The starting design is a nanobody (VHH) with this sequence: QVKLEESGGGLVQAGGSLRLSCAASGSTSSIGAMGWFRQAPGKEREFVADIMWNSGKTYYADSVKGRFTIYRDNYKNTVYLQMNSLKPEDTAVYYCNAVDFRTMYEYWGQGTQVTVSS

Its target is a DUF493 domain-containing protein from Campylobacterota: METINEKLEKEELSYPRQWGFKIIGRDKEKLAAAVKEVLGHKEHLSSPGNASRTGKFHSHNASCHVESKEERDKLFKAFQDHEDVDMVI

Folding the sequences together gives this model.
């Protein structure tokens, strides 16, 4: 099932550009660390997002400049494969 | 909107088993996790178990590990809680919960009563 980002990429996007990621997991601090691990080699923005009402899930926002769809997809997969990240949007 | 419909509660003897069901309907495309909380009289609502919708990864409260199993139906937006080796302290209203990962909003079912007699 395609994400909204994947669908938009197939139809209308050009590069280079800024691209945003939202990562979701159970540990707020580990999400912030995941952004540093995946994007630390690049200039990027990182900020906490929302928590679910029960506090069980947290989101974290990150963005960076990407040179190509291939770079964007590589970073997306790196977040997706991270042990502390349950979902990337 | 997401609507959660629970079923399967009831009265059972200690040591027995029950299976709870929760069917999700409505705008479910961004639901990322579904699971169960419970609330006994005079106590706060507590986490029981949940399952990540796409990966199938499961999480359990320590008090139910080894006795309860959460799983999802391959054919519909339904999660189940198989409860084995039930104890009187498992007596509670069990609430289905779903988390929308786009908004972080949580949906709740109406609750189903589980009563375990000694």
């Amino acid at each position: 099932m395609e994400t909204i980002n994947e669908k938009l990429e197939k139809e209308e996007l050009s590069y280079p550009r800024q691209w945003g990621f939202k990562i979701i997991g159970r540990d707020k601090e580990k999400l912030a660390a995941a952004v540093k691990e995946v994007l630390g080699h690049k200039e990027h923005l990182s900020s906490p997002g929302n928590a679910s009402r029960t506090g069980k899930f947290h989101s974290h926002n990150a963005s960076c400049h990407v040179e190509s769809k291939e770079e964007r997809d590589k970073l997306f997969k790196a977040f997706q494969d991270h042990e502390d990240v349950d979902m990337v949007i | 909107q997401v609507k959660l419909e629970e079923s399967g509660g009831g009265l059972v003897q200690a040591g027995g088993s029950l299976r709870l069901s929760c069917a999700a309907s409505g705008s479910t495309s961004s639901i990322g996790a579904m699971g169960w909380f419970r609330q006994a009289p005079g106590k706060e609502r507590e986490f029981v178990a949940d399952i990540m919708w796409n990966s199938g990864k499961t999480y359990y409260a320590d008090s139910v590990k080894g006795r309860f199993t959460i799983y999802r139906d391959n054919y519909k937006n339904t999660v189940y809680l198989q409860m084995n080796s039930l104890k009187p302290e498992d007596t509670a209203v069990y609430y289905c919960n779903a988390v929308d990962f786009r908004t972080m909003y949580e949906y709740w079912g109406q609750g189903t009563q589980v009563t375990v007699s000694s």

The structures and outcomes described here are computed predictions, plausible but never measured. Residues are numbered sequentially along each chain, without antibody conventions.

The binder gathers A33, M52, V99, F101 and M104 around F57, an aromatic residue in a target loop. Binder D50 forms salt bridges with target R26 and K56, while binder E106 hydrogen-bonds to the target's S52–T54 stretch. From the framework, F37 and W108 rest against target T54, and F47 against target K56. Each candidate mutates the best binder so far, called the reference, and is compared with it.

## Candidate 1

What does N97D+E106L do in CDR3?

It is computed to be strongly unfavorable. Binder N97 only grazes target K56 in the reference, whereas E106 makes hydrogen bonds that a leucine side chain cannot. The candidate has no reliable pose, so neither mutation can be singled out.

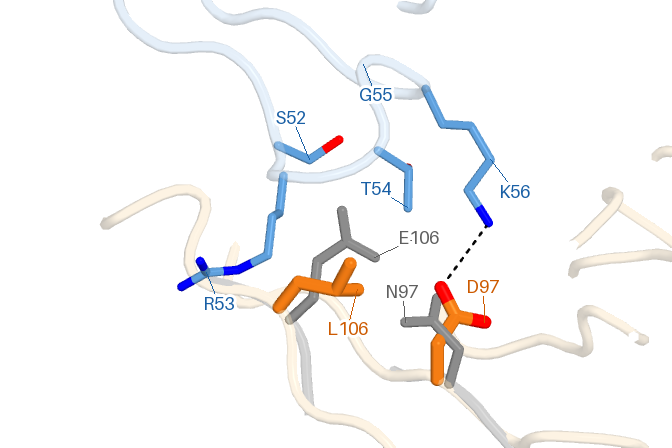
N97D+E106L is shown near target S52, R53, T54 and K56, with old side chains gray, new ones orange and target residues blue. Throughout, dashed lines are the polar contacts of just the one model drawn; the discussion ignores those that don't recur across predictions.

## Candidate 2

How does A33P+F101Y, spanning CDR1 and CDR3, fare?

It is predicted to bind far worse. Both original residues touch target F57, and binder F101 also meets target I24 and M87. Proline restricts the backbone and tyrosine adds a hydroxyl, but the new placement is too uncertain to show which matters.

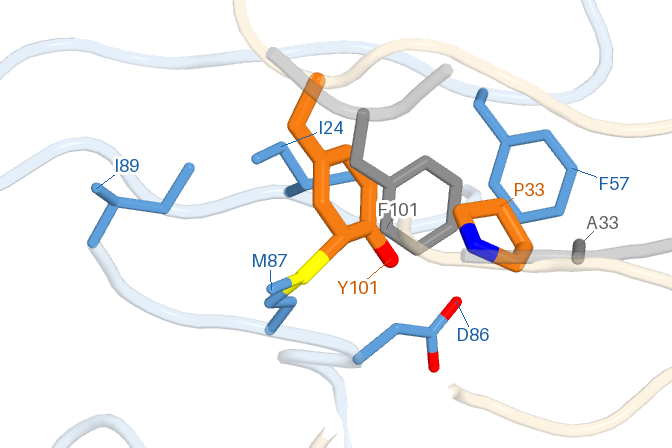
A33P+F101Y appears beside target I24, F57 and M87.

## Candidate 3

What follows from R102L+E106P in CDR3?

The modelled interface deteriorates sharply, leaving no dependable pose. Binder R102 hardly reaches target K22, while E106 lies against target S52 and T54. Losing that acid or constraining the backbone with proline could be responsible.

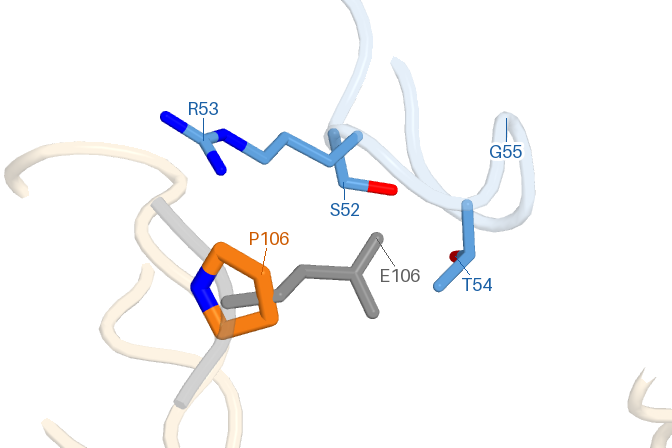
E106P is drawn with the target's S52–G55 stretch.

## Candidate 4

How does Y59L+M104Y, in CDR2 and CDR3, compare?

It is expected to reduce affinity greatly. In the reference, binder Y59 leans on target R26, and binder M104 spans target N50, A51, S52, F57 and H58. The replacements cannot be placed reliably, so contacts leave the loss unexplained.

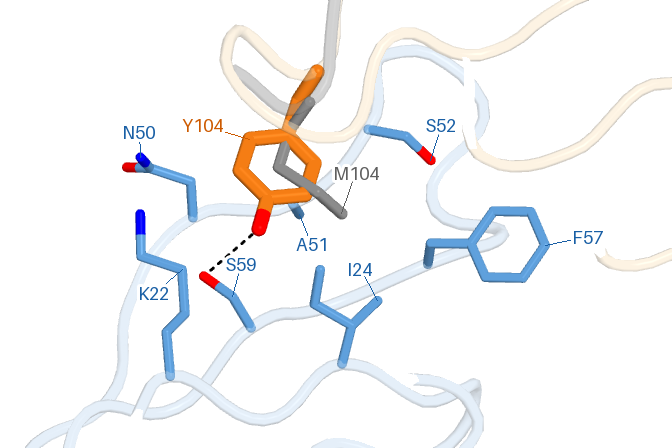
M104Y is shown among target N50, A51, S52 and F57.

## Candidate 5

What if Y59S+E106Y removes one tyrosine and introduces another?

Predicted binding is much worse, with no trustworthy pose. Serine removes the ring lying against target R26, and tyrosine puts a bulky, neutral group in place of the acid beside target T54. Either change might contribute.

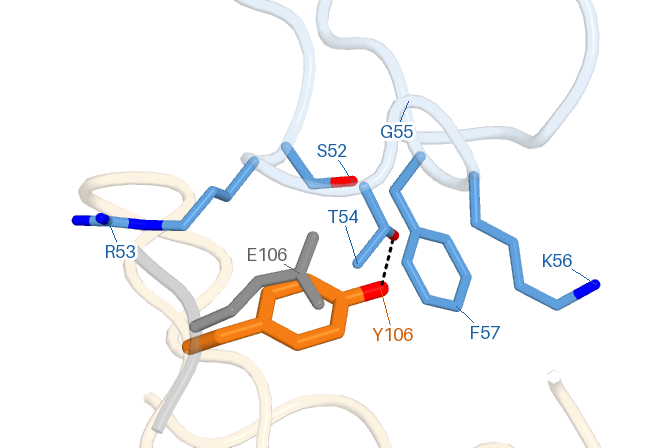
E106Y appears alongside the target's S52–F57 loop.

## Candidate 6

What comes of Y59E+V99F, an acid in CDR2 and a ring in CDR3?

The modelled interface improves, and this candidate becomes the reference. Where V99 touches only target F57, F99 also reaches target I24 and S52. Binder M104 gives up target S52 and gains I24 and S59. Binder E59 stays against target R26, whose positive charge should suit it. Fuller packing and charge complementarity may both help.

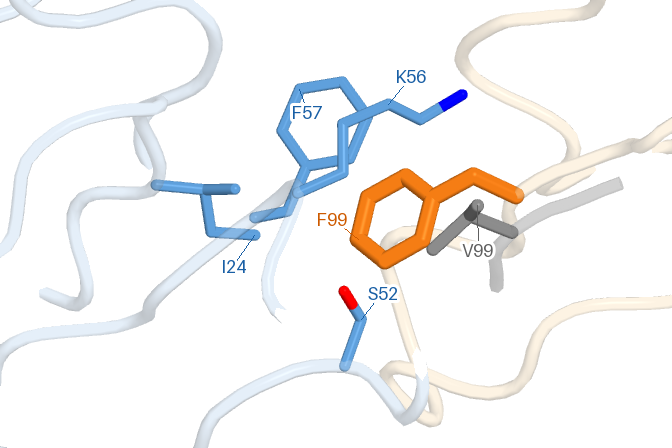
V99F is shown with target I24, S52 and F57.

## Candidate 7

What happens when M52I+M104W replaces methionines in CDR2 and CDR3?

The pair is expected to enhance affinity and is carried forward. Binder W104 keeps the methionine's contacts, adds target N50 and S52, and hydrogen-bonds to the backbone of target A51. Binder I52 retains target F57 and D86. Elsewhere, target K56 trades its bonds to binder D50 and N97 for a salt bridge with binder E59, and binder F99 loses target I24. Tryptophan's broad ring and NH donor plausibly help, though their effect is not isolated.

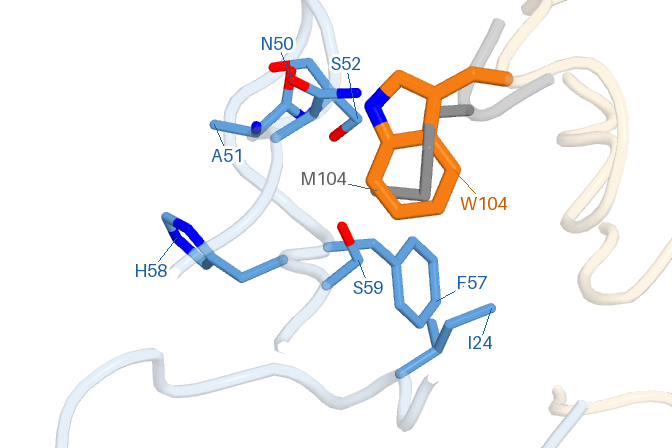
M104W is drawn against target N50, A51, S52 and F57.

## Candidate 8

How does I52F+F101L, adding a ring to CDR2 and taking one from CDR3, turn out?

It is computed to be highly unfavorable. Binder L101 still touches target I24, F57, D86 and M87, and binder F52 adds target R26, but W104 loses its hydrogen bond to target A51. With so many partners retained, the cause may be a subtler mismatch in shape.

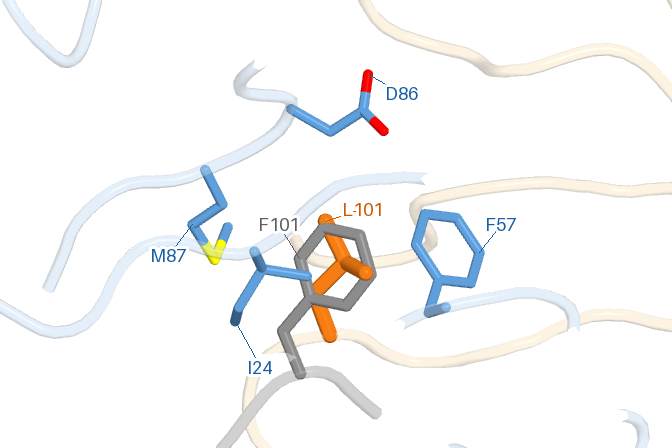
F101L appears with target I24, F57, D86 and M87.

## Candidate 9

What do the isoleucines of N54I+R102I do in CDR2 and CDR3?

Predicted binding is essentially unchanged, and the reference stays. Binder position 54 remains marginal, brushing target D86 instead of M87. Binder I102 settles against target M1 and I89, where arginine only skims I89, but this extra contact apparently adds little.

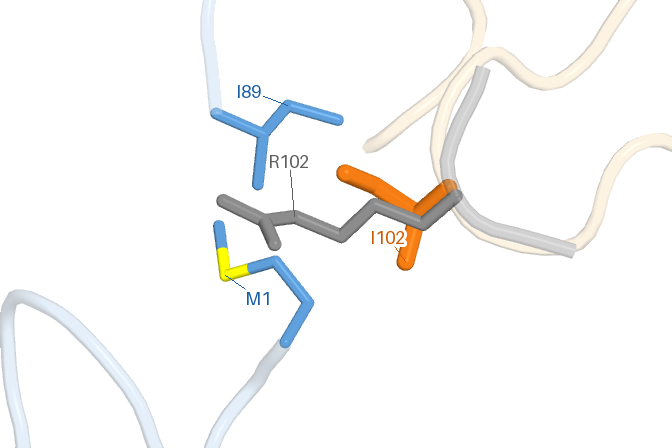
R102I is shown beside target M1 and I89.

## Candidate 10

What is the effect of shortening two acids with E59D+E106D?

This candidate is predicted to bind better and becomes the reference. Binder D59 keeps the salt bridge to target K56 but loses the one E59 makes with target R26. Binder D106 gives up hydrogen bonds to target T54 and only brushes that loop. These contacts do not explain the gain. Aspartate preserves the charge with less flexibility, which might lower the cost of ordering the side chains.

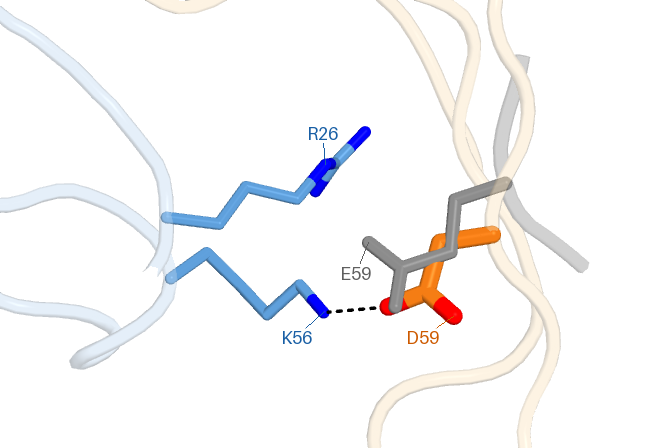
E59D is drawn with target R26 and K56.

## Candidate 11

How does the binder respond to D50G+F101H in CDR2 and CDR3?

Its modelled interface deteriorates severely. Glycine removes the salt bridge to target R26, and the pose shifts. Binder H101 leaves the patch around target F57 for target W19, G20 and I89, while binder W104 also loses F57. New hydrogen bonds to the target's G20 backbone apparently cannot compensate.

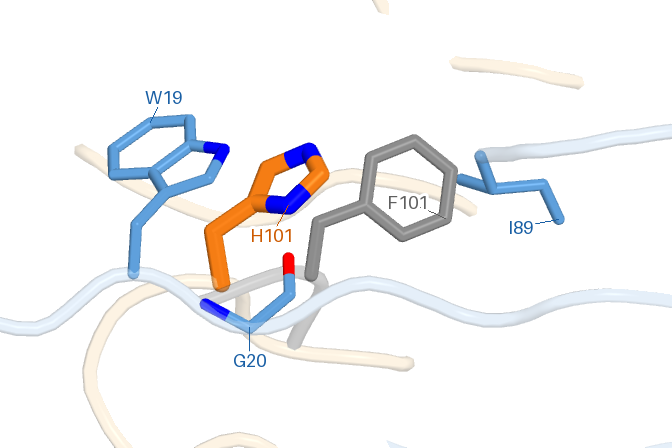
F101H is shown near target W19, G20 and I89, with the old binder laid onto the new pose.

## Candidate 12

What about D50G+D106Q, which neutralizes two acids?

A large reduction in affinity is expected. Binder Q106 makes fuller contact with target T54, but the bridge from binder D50 to target R26 disappears again. Two poor results with D50G suggest that this bridge matters, although neither tests it alone.

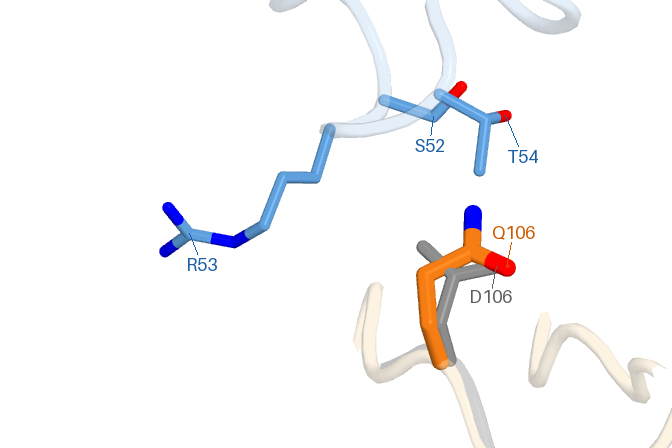
D106Q appears next to target S52, R53 and T54.

## Candidate 13

What do the hydroxyl groups of N54S+F101Y change?

The pair is computed to be roughly neutral and is not kept. Binder S54 just grazes target D86. Binder Y101 retains target I24 and M87, exchanging F57 and D86 for I89. Binder F99 gains target M87, while I52 loses target R26 and W104 loses target F57. Tyrosine's tolerance here casts suspicion on A33P in candidate 2, though the background differs.

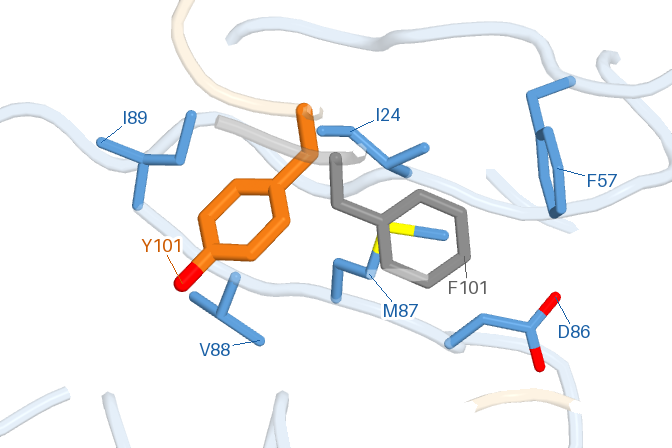
F101Y is drawn among target I24, F57, M87 and I89.

## Candidate 14

Where does I52Y+F101R lead?

It is predicted to bind much worse, and its pose is unresolved. Both original side chains touch target F57 and D86. Arginine may suit the largely nonpolar patch poorly, and tyrosine, like phenylalanine earlier, may be too bulky at binder position 52.

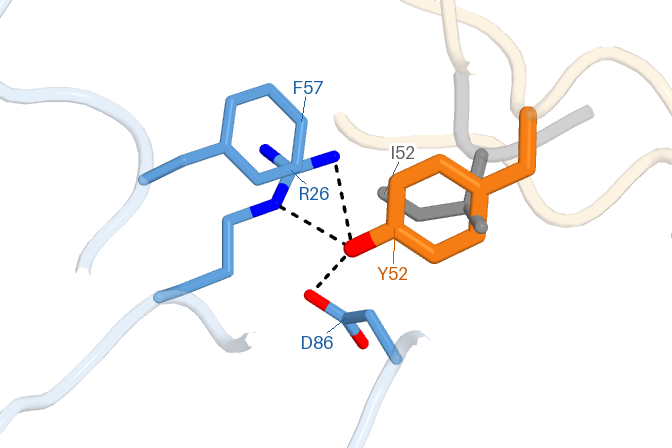
I52Y is shown with target R26, F57 and D86.

## Candidate 15

How does D50P+D59V in CDR2 perform?

It is computed to be very unfavorable, with no credible pose. Neither replacement can maintain the salt bridges to target R26 and K56. Lost charge pairing is a likely cause, and proline may also distort the backbone.

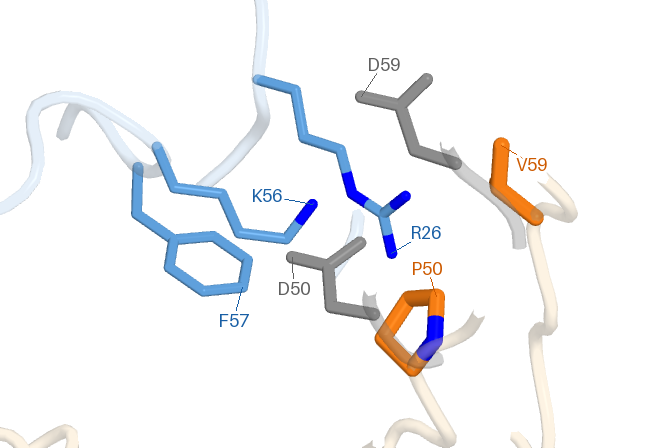
D50P+D59V appears near target R26, K56 and F57.

## Candidate 16

What results from A33G+F99I, with smaller residues in CDR1 and CDR3?

Expected affinity falls steeply. Binder G33 loses alanine's contact with target F57, although I99 still touches target S52 and F57. Binder I52 also loses target R26, and F101 loses target D86. Reduced bulk probably loosens the fit around the target's ring.

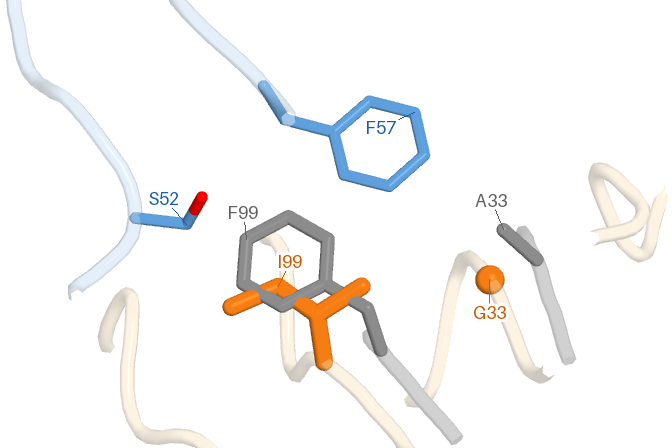
A33G+F99I is drawn beside target S52 and F57.

## What this target wants

The best design is candidate 10, which carries M52I+Y59D+V99F+M104W+E106D. It is predicted to bind far better than the starting design, through a confidently modelled interface.

Its sequence is: QVKLEESGGGLVQAGGSLRLSCAASGSTSSIGAMGWFRQAPGKEREFVADIIWNSGKTDYADSVKGRFTIYRDNYKNTVYLQMNSLKPEDTAVYYCNAFDFRTWYDYWGQGTQVTVSS

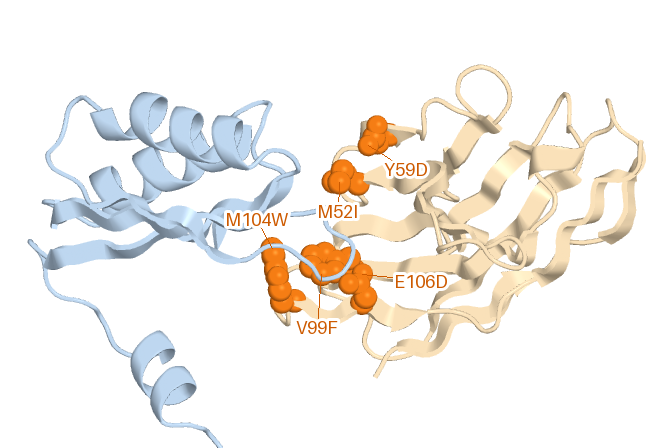
The final complex shows the target in pale blue and the binder in pale orange, with side chains that differ from the start as orange spheres.

The predictions favor a close, nonpolar enclosure of target F57: small A33, branched I52, and aromatic F99, F101 and W104 on the binder. Tryptophan also offers a hydrogen bond to the backbone of target A51. Beside this core, they favor acids at binder positions 50 and 59, paired with target R26 and K56, and a short acid at 106 despite its slight contact. Framework F37, F47 and W108 support the target loop, and binder K57 hydrogen-bonds to the backbone of target E83, though none of these is varied.

Binder positions 54 and 102 appear tolerant, and 101 can accept tyrosine. The predictions disfavor candidates that remove the acids, introduce interface prolines, shrink positions 33 and 99, put a ring at 52, or place leucine, histidine or arginine at 101. Because every candidate pairs two mutations, these preferences for individual positions remain inferences.